Engineer: The target is a DUF4357 domain-containing protein from Actinomycetes: MPVLGVNAIRTGPAIPTSGLADNASPVFTLLHAKAGVDARAQVIGDEFTVLAGSTVRAAWSGVGSAESTQRAYAGYRAQHERLVADGSISVENGTGRVTRDIPFRSPSTAGAIALGRSCNGRIEWTWPGGTYGAWEERDIDV

The starting design is a 63-residue minibinder: SAEEARRIFEELLAQIPAENQMLADMVYDQYRAERRRLARGLPPKNPEEATIAGLTRRLRALQ

Predicted structure:
């Protein structure tokens, strides 16, 4: 079997993932057209991973009134800024493009970075079978 | 247990101000991610995020 690396650089295959990836999860989608967000993610290993080629917000924009909210938002803003600074998110024309796979600790953190605001990632990340949250509960007992 | 964690989350979420409910979802999601690591035989990345006591404490901080 020849190893043709160029064909391995397809991200976000259009075909269903069932039966194609051994331990890989479905590809989850986060689509918020008004915000310019069209992102894809997959659980790779034990990390919720936003895939290269995704379109995300260029910056964090969430604003909170309570101190606990402001403190949490400052952390996510700093995380987003670090991803821009290290090139994982390339900002162009007010839009962020994910240049390489970015692992996150949770789907909610991934969704919040993608949307630039807090996010219920268990609901917002979806695949044809439903939400990430429903999939996660069937896949493993936690 | 997973059932106990869900019950605690739902109870506390009902008492968390609307502004912080999305943050509560994120806290619970981080707990779930740590439990997945433990279920696969891996050590937690953040032990506080991996326990019912830690989950409860973090959710109460959002009330």
């Amino acid at each position: 079997m020849p190893v043709l690396g160029v064909n391995a650089i397809r991200t976000g295959p259009a075909i269903p993932t069932s039966g194609l990836a051994d331990n890989a999860s479905p590809v989850f989608t986060l689509l918020h057209a008004k915000a310019g967000v069209d992102a894809r993610a997959q659980v790779i290993g034990d990390e919720f991973t936003v895939l290269a080629g995704s379109t995300v917000r260029a910056a964090w924009s969430g604003v909170g009134s309570a101190e606990s909210t402001q403190r949490a938002y400052a952390g996510y803003r700093a995380q987003h800024e670090r991803l821009v600074a290290d090139g994982s998110i390339s900002v162009e024309n007010g839009t962020g493009r994910v240049t390489r796979d970015i692992p996150f600790r949770s789907p909610s953190t991934a969704g919040a970075i993608a949307l630039g605001r807090s996010c219920n990632g268990r609901i917002e990340w979806t695949w044809p079978g439903g939400t990430y949250g429903a999939w996660e509960e069937r896949d493993i007992d936690v | 247990s997973a059932e106990e964690a869900r019950r605690i989350f739902e109870e506390l979420l009902a008492q968390i101000p609307a502004e912080n409910q999305m943050l509560a979802d994120m806290v619970y999601d981080q707990y779930r991610a740590e439990r997945r690591r433990l279920a696969r035989g891996l050590p937690p990345k953040n032990p506080e995020e991996a326990t019912i006591a830690g989950l409860t404490r973090r959710l109460r901080a959002l009330q």

Where does it sit?

Analyst: Its second helix and flanking loops lie across target helices and loops, including the stretches around T69, S108 and R122. Every structure and binding outcome here is computed, not measured.

Engineer: The first trial is D29M. Binder D29 hydrogen-bonds to target S106 and S108, beside R122. Is methionine predicted to help, or is it a liability?

Analyst: A large predicted liability, with no reliable pose. Methionine probably cannot replace the carboxylate's hydrogen bonds.

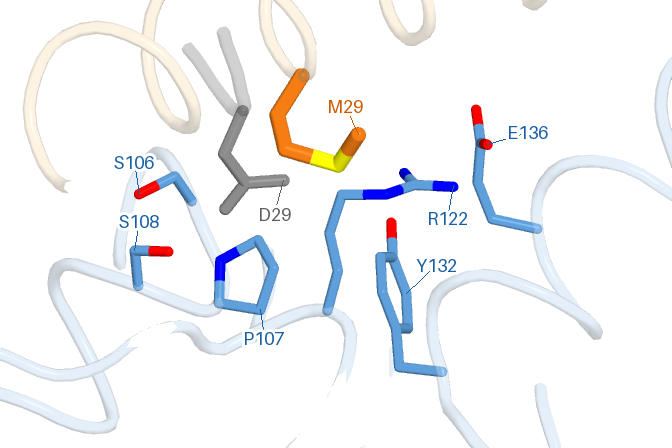
D29M near target S106, S108 and R122, with the old side chain gray, the new one orange and target residues blue. Each close-up shows one of several predicted models, with close polar atoms joined by dashes; some don't hold up in repeat predictions, and the text doesn't count them.

Engineer: Binder M26 rests against target Y76, S108, A112 and S118. With M26H, should we expect improvement?

Analyst: No, expect a steep decline and an uncertain placement. A rigid, polar ring may fit poorly where a flexible, nonpolar chain lay.

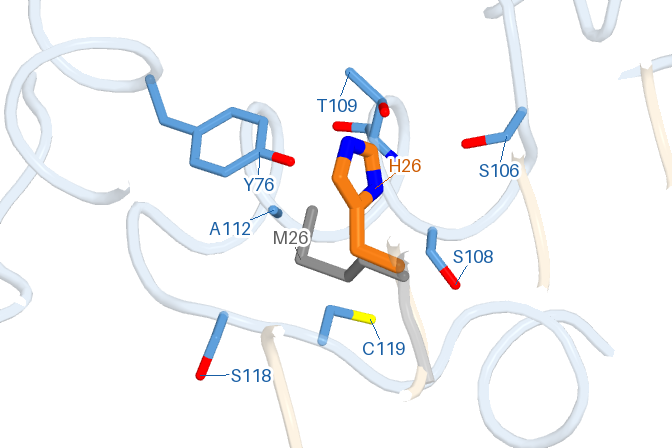
M26H laid onto the earlier pose, near target Y76, S108 and A112.

Engineer: Binder E49 forms a salt bridge with target R105. Would E49W be expected to raise or lower binding?

Analyst: It's predicted to lower it sharply. No dependable pose emerges, perhaps because bulk replaces a charge partner.

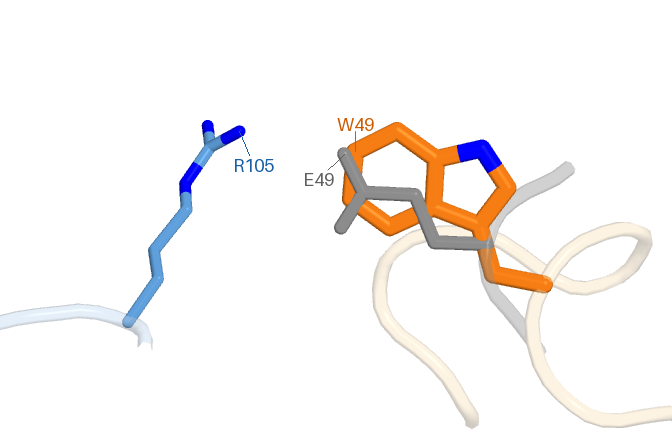
E49W beside target R105.

Engineer: Binder R35 has no consistent target contact. Would ordering R35K give me a better predicted binder?

Analyst: Yes, a better one, and it becomes the running best. K35 makes no consistent contact either, and some interactions elsewhere disappear, so the contacts don't explain the gain.

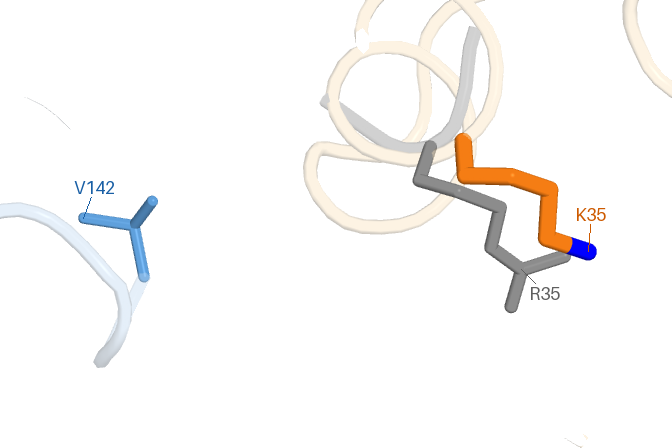
R35K with target V142.

Engineer: Binder L42 lies against target D46. Is L42R a predicted benefit or a liability?

Analyst: A severe predicted liability, without a trustworthy pose. Arginine could in principle pair with aspartate, so the cause is unclear.

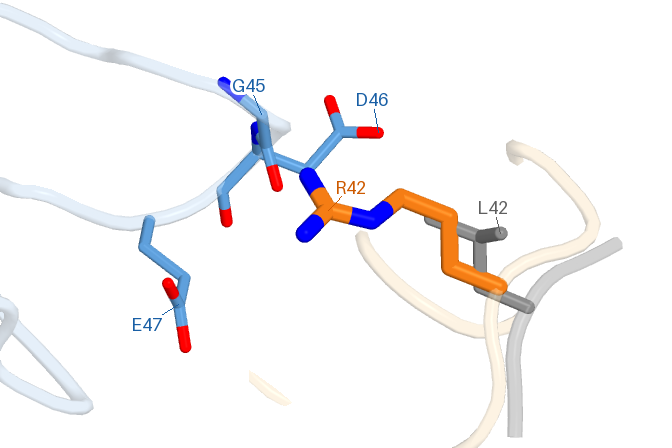
L42R laid onto the earlier pose, near target G45, D46 and E47.

Engineer: Should we expect improvement from E11R/L42R/K45S? Binder E11 has no regular contact, L42 touches target D46, and K45 pairs with target E47.

Analyst: No, expect a large decline and no settled placement. Losing lysine's salt bridge may hurt, but L42R alone already does comparable damage.

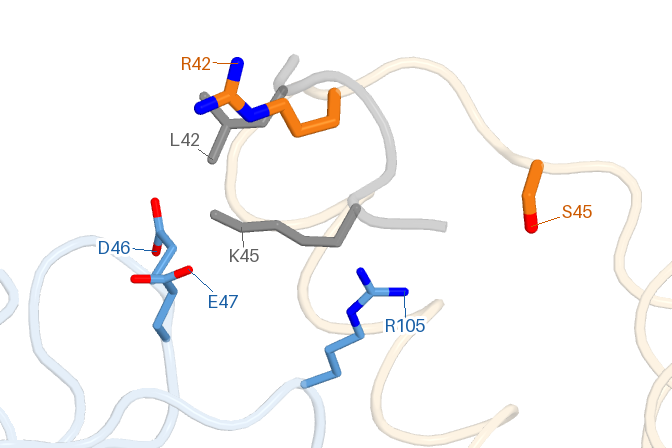
K45S and L42R laid onto the earlier pose, near target D46, E47 and R105.

Engineer: Binder R36 forms a salt bridge with target E136. Is R36Y predicted to raise or lower binding?

Analyst: It's expected to lower it greatly, leaving the pose uncertain. This acidic stretch of the target seems to prefer a positive partner.

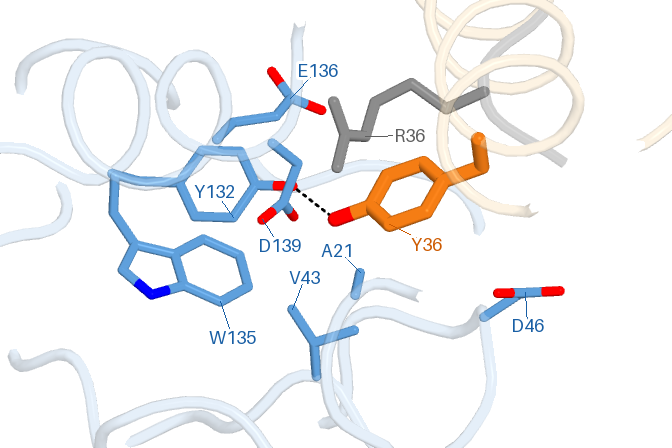
R36Y near target W135, E136 and D139.

Engineer: Would Q30D/L42R/A50V give me a better predicted binder? Binder Q30 hydrogen-bonds to target Y76 and T109, L42 touches target D46, and A50 has no lasting contact.

Analyst: Yes, a far better one, and all three carry forward. D30 pairs with target R105 and hydrogen-bonds to S106 and T109, while R42 pairs with target D46. V50 stays out of contact, and binder D29 gains a salt bridge to target R122. Matching charges plausibly help, but no mutation earns individual credit. L42R fared badly alone, so context evidently matters.

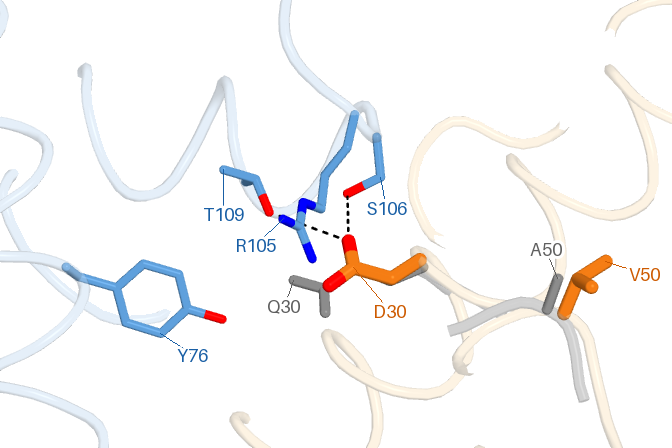
Q30D and A50V, with target Y76, R105, S106 and T109.

Engineer: Binder R42 now touches target G45 and pairs with D46. Is R42Y predicted to help or hurt?

Analyst: It's predicted to help, giving a new running best. Tyrosine keeps both contacts without the salt bridge, while binder K45 gains one to target D46. Perhaps the ring covers the loop while lysine supplies the charge.

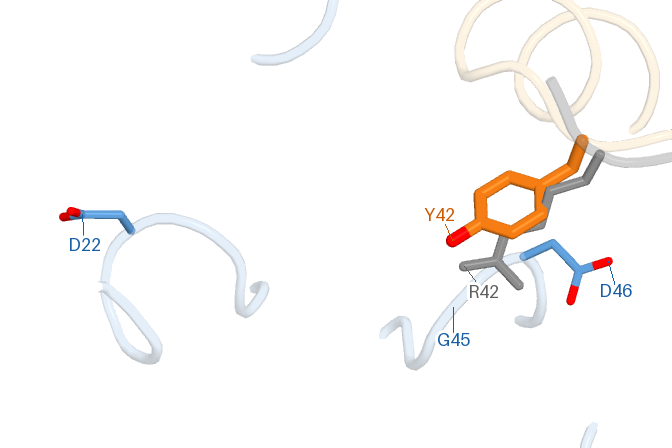
R42Y near target G45 and D46.

Engineer: Binder M26 spans target Y76, S108, A112, S118 and C119. Should we expect M26V to improve things?

Analyst: No, expect a large decline. Valine reaches only target S108. Together with histidine's result, this suggests the pocket needs both length and flexible, nonpolar packing.

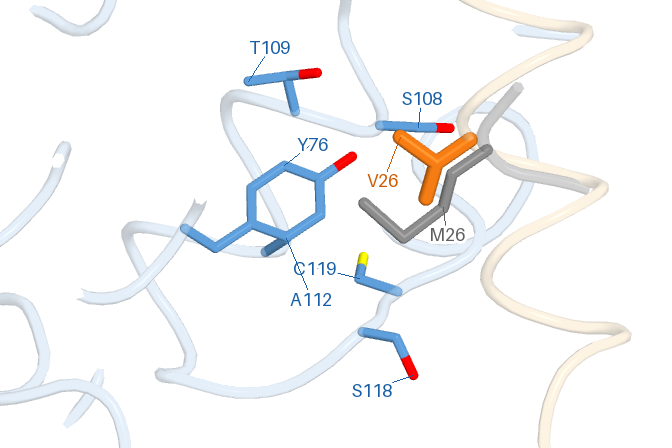
M26V near target Y76, S108, A112 and S118.

Engineer: Binder R40 only grazes target G45. Would R40Y be expected to raise or lower binding?

Analyst: Neither; predicted binding is about unchanged, so R40 stays. Tyrosine hydrogen-bonds to target D139 and meets I140, but added contacts need not bring a predicted gain.

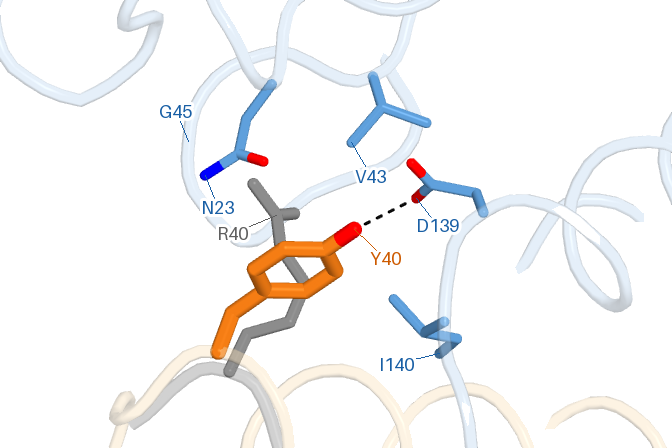
R40Y near target G45, D139 and I140.

Engineer: Binder L23 nestles among target T69, A72, Y73 and Y76. Would ordering L23F give me a better predicted binder?

Analyst: No, a much worse one. Phenylalanine trades target T69 for S118, and binder E19 loses packing against target S65. The larger ring may disturb the neighboring fit.

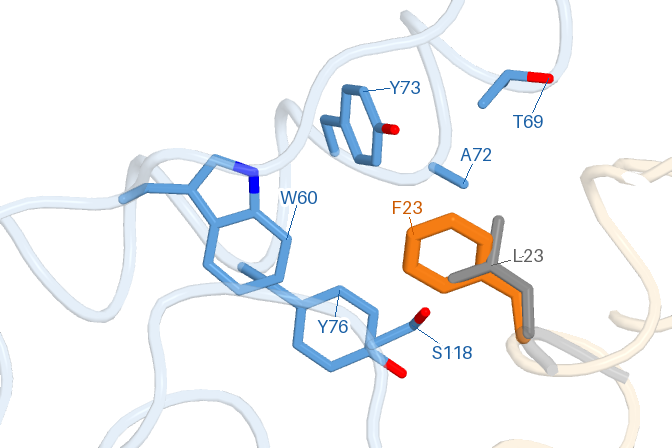
L23F among target T69, A72, Y73, Y76 and S118.

Engineer: Is E19R/M22L/D29E a predicted benefit or a liability? Binder E19 hydrogen-bonds to target S65, A66 and T69, M22 covers target S118 through N120, and D29 engages target S108 and R122.

Analyst: A large predicted liability. R19 merely touches target A66, L22 keeps methionine's partners, and E29 loses the hydrogen bonds and salt bridge. Those polar losses are plausible causes, though these mutations aren't separated.

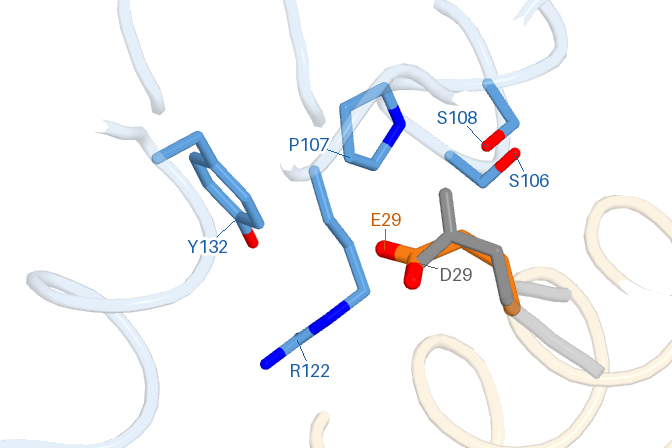
D29E near target S106, S108 and R122.

Engineer: Should we expect improvement from R32N/K45N/R58E? Binder R32 and R58 sit near like charges, target R122 and R105 respectively, while K45 pairs with target D46 and E47.

Analyst: No, expect a steep decline. The pose shifts, and none of the new residues holds a contact. Lost salt bridges, including binder D29's to target R122, may outweigh any relief from repulsion.

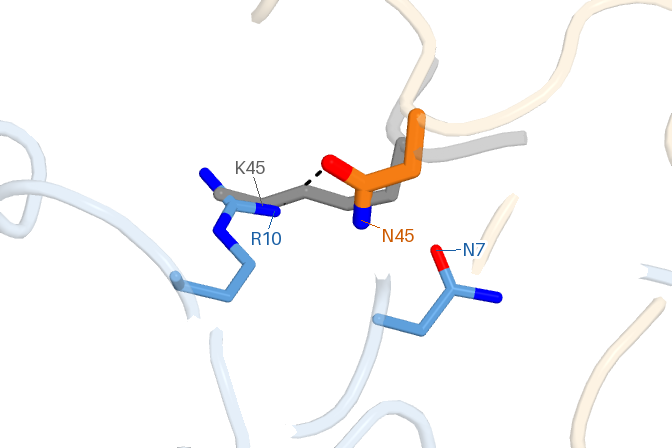
K45N with the old binder laid onto the new pose, and target N7 and R10.

Engineer: Binder A33 touches target S106, E34 has no stable contact, and Y42 covers target G45 and D46. Would A33R/E34R/Y42L be expected to raise or lower binding?

Analyst: It's predicted to lower it substantially, with no reliable placement. Arginines near target R105 could bring crowding and repulsion, but the ring at binder position 42 goes too, so the cause remains open.

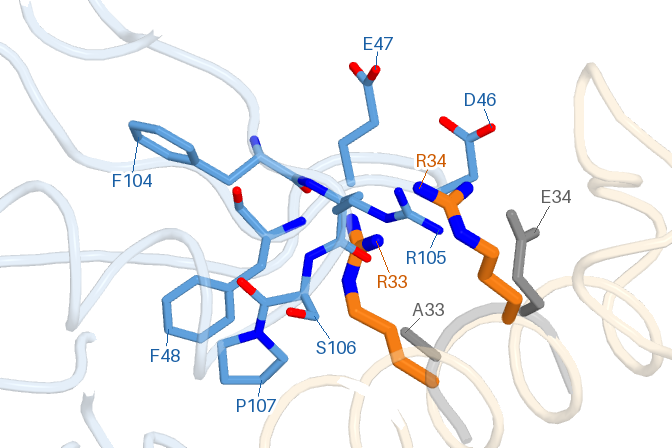
A33R and E34R laid onto the earlier pose, near target D46, R105 and S106.

Engineer: Would N20Q/K45R/R58E give me a better predicted binder? Binder N20 hydrogen-bonds to target S68 and T69, K45 pairs with target D46 and E47, and R58 lies near target R105.

Analyst: No, a far worse one. Q20 keeps only target S68, R45 only target E47, and E58 finds no partner. Even conservative swaps may spoil polar geometry, although R58E could also be responsible.

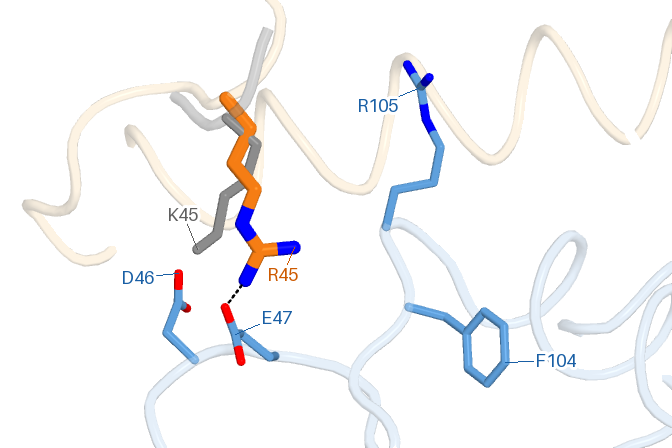
K45R near target D46, E47 and R105.

Engineer: Binder E19 hydrogen-bonds to the target's S65 and A66 backbone and the S65 and T69 side chains. Is E19S predicted to help or hurt?

Analyst: It's predicted to hurt badly. Serine holds no contact, and the pose moves. Arginine also lost those bonds, suggesting this loop needs an acceptor with glutamate's reach.

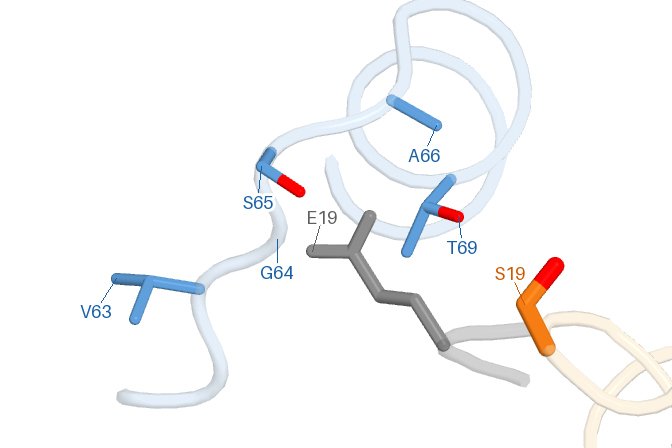
E19S near target G64, S65, A66 and T69.

Engineer: Should we expect improvement from E34D/Y42R/K45P? Binder E34 lacks a steady partner, Y42 covers target G45 and D46, and K45 pairs with target D46 and E47.

Analyst: No, expect no meaningful change, so the running best stands. D34 pairs with target R105, R42 with target D46, and P45 touches target R105. Binder R37 picks up target E47, so rearranged salt bridges may compensate for losing lysine.

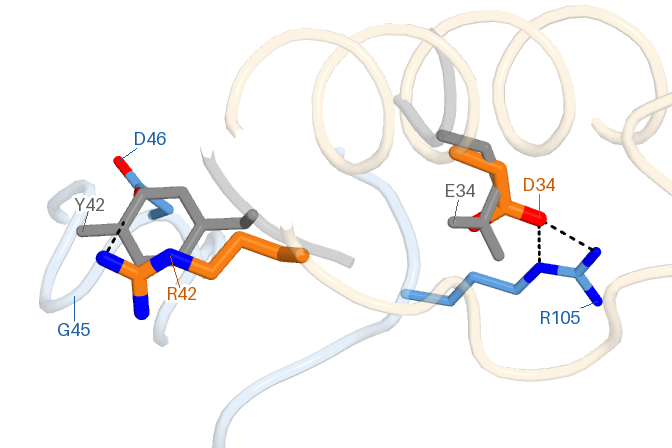
Y42R and E34D near target G45, D46 and R105.

Engineer: Which design comes out best overall?

Analyst: The one carrying Q30D/R35K/L42Y/A50V, predicted to bind far better than the start, with a confidently modeled interface: SAEEARRIFEELLAQIPAENQMLADMVYDDYRAEKRRLARGYPPKNPEEVTIAGLTRRLRALQ

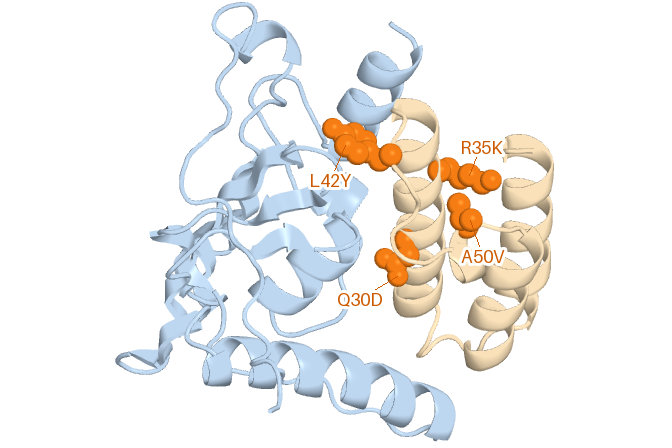
The final complex, with the target pale blue, the binder pale orange and side chains that differ from the start as orange spheres.

Engineer: What does this target want from a binder?

Analyst: The predictions favor a nonpolar core of binder L23 and M26 near target Y76, flanked by precise polar contacts. Binder E19 and N20 supply hydrogen bonds around target T69. Short acids suit binder positions 29 and 30, facing target S108, R122 and R105, though D30 only arrived with other mutations. Binder E49 also pairs with target R105.

The acidic patches favor positive partners: binder R36 near target E136 and D139, and K45 or a compensating arrangement near target D46 and E47. Tyrosine is preferred at binder position 42, and lysine at 35 for unclear reasons.

The predictions argue against shortening binder E19 or M26, putting rings at 23 or 26, and replacing the charges at 29, 36 or 49 with bulky neutral side chains.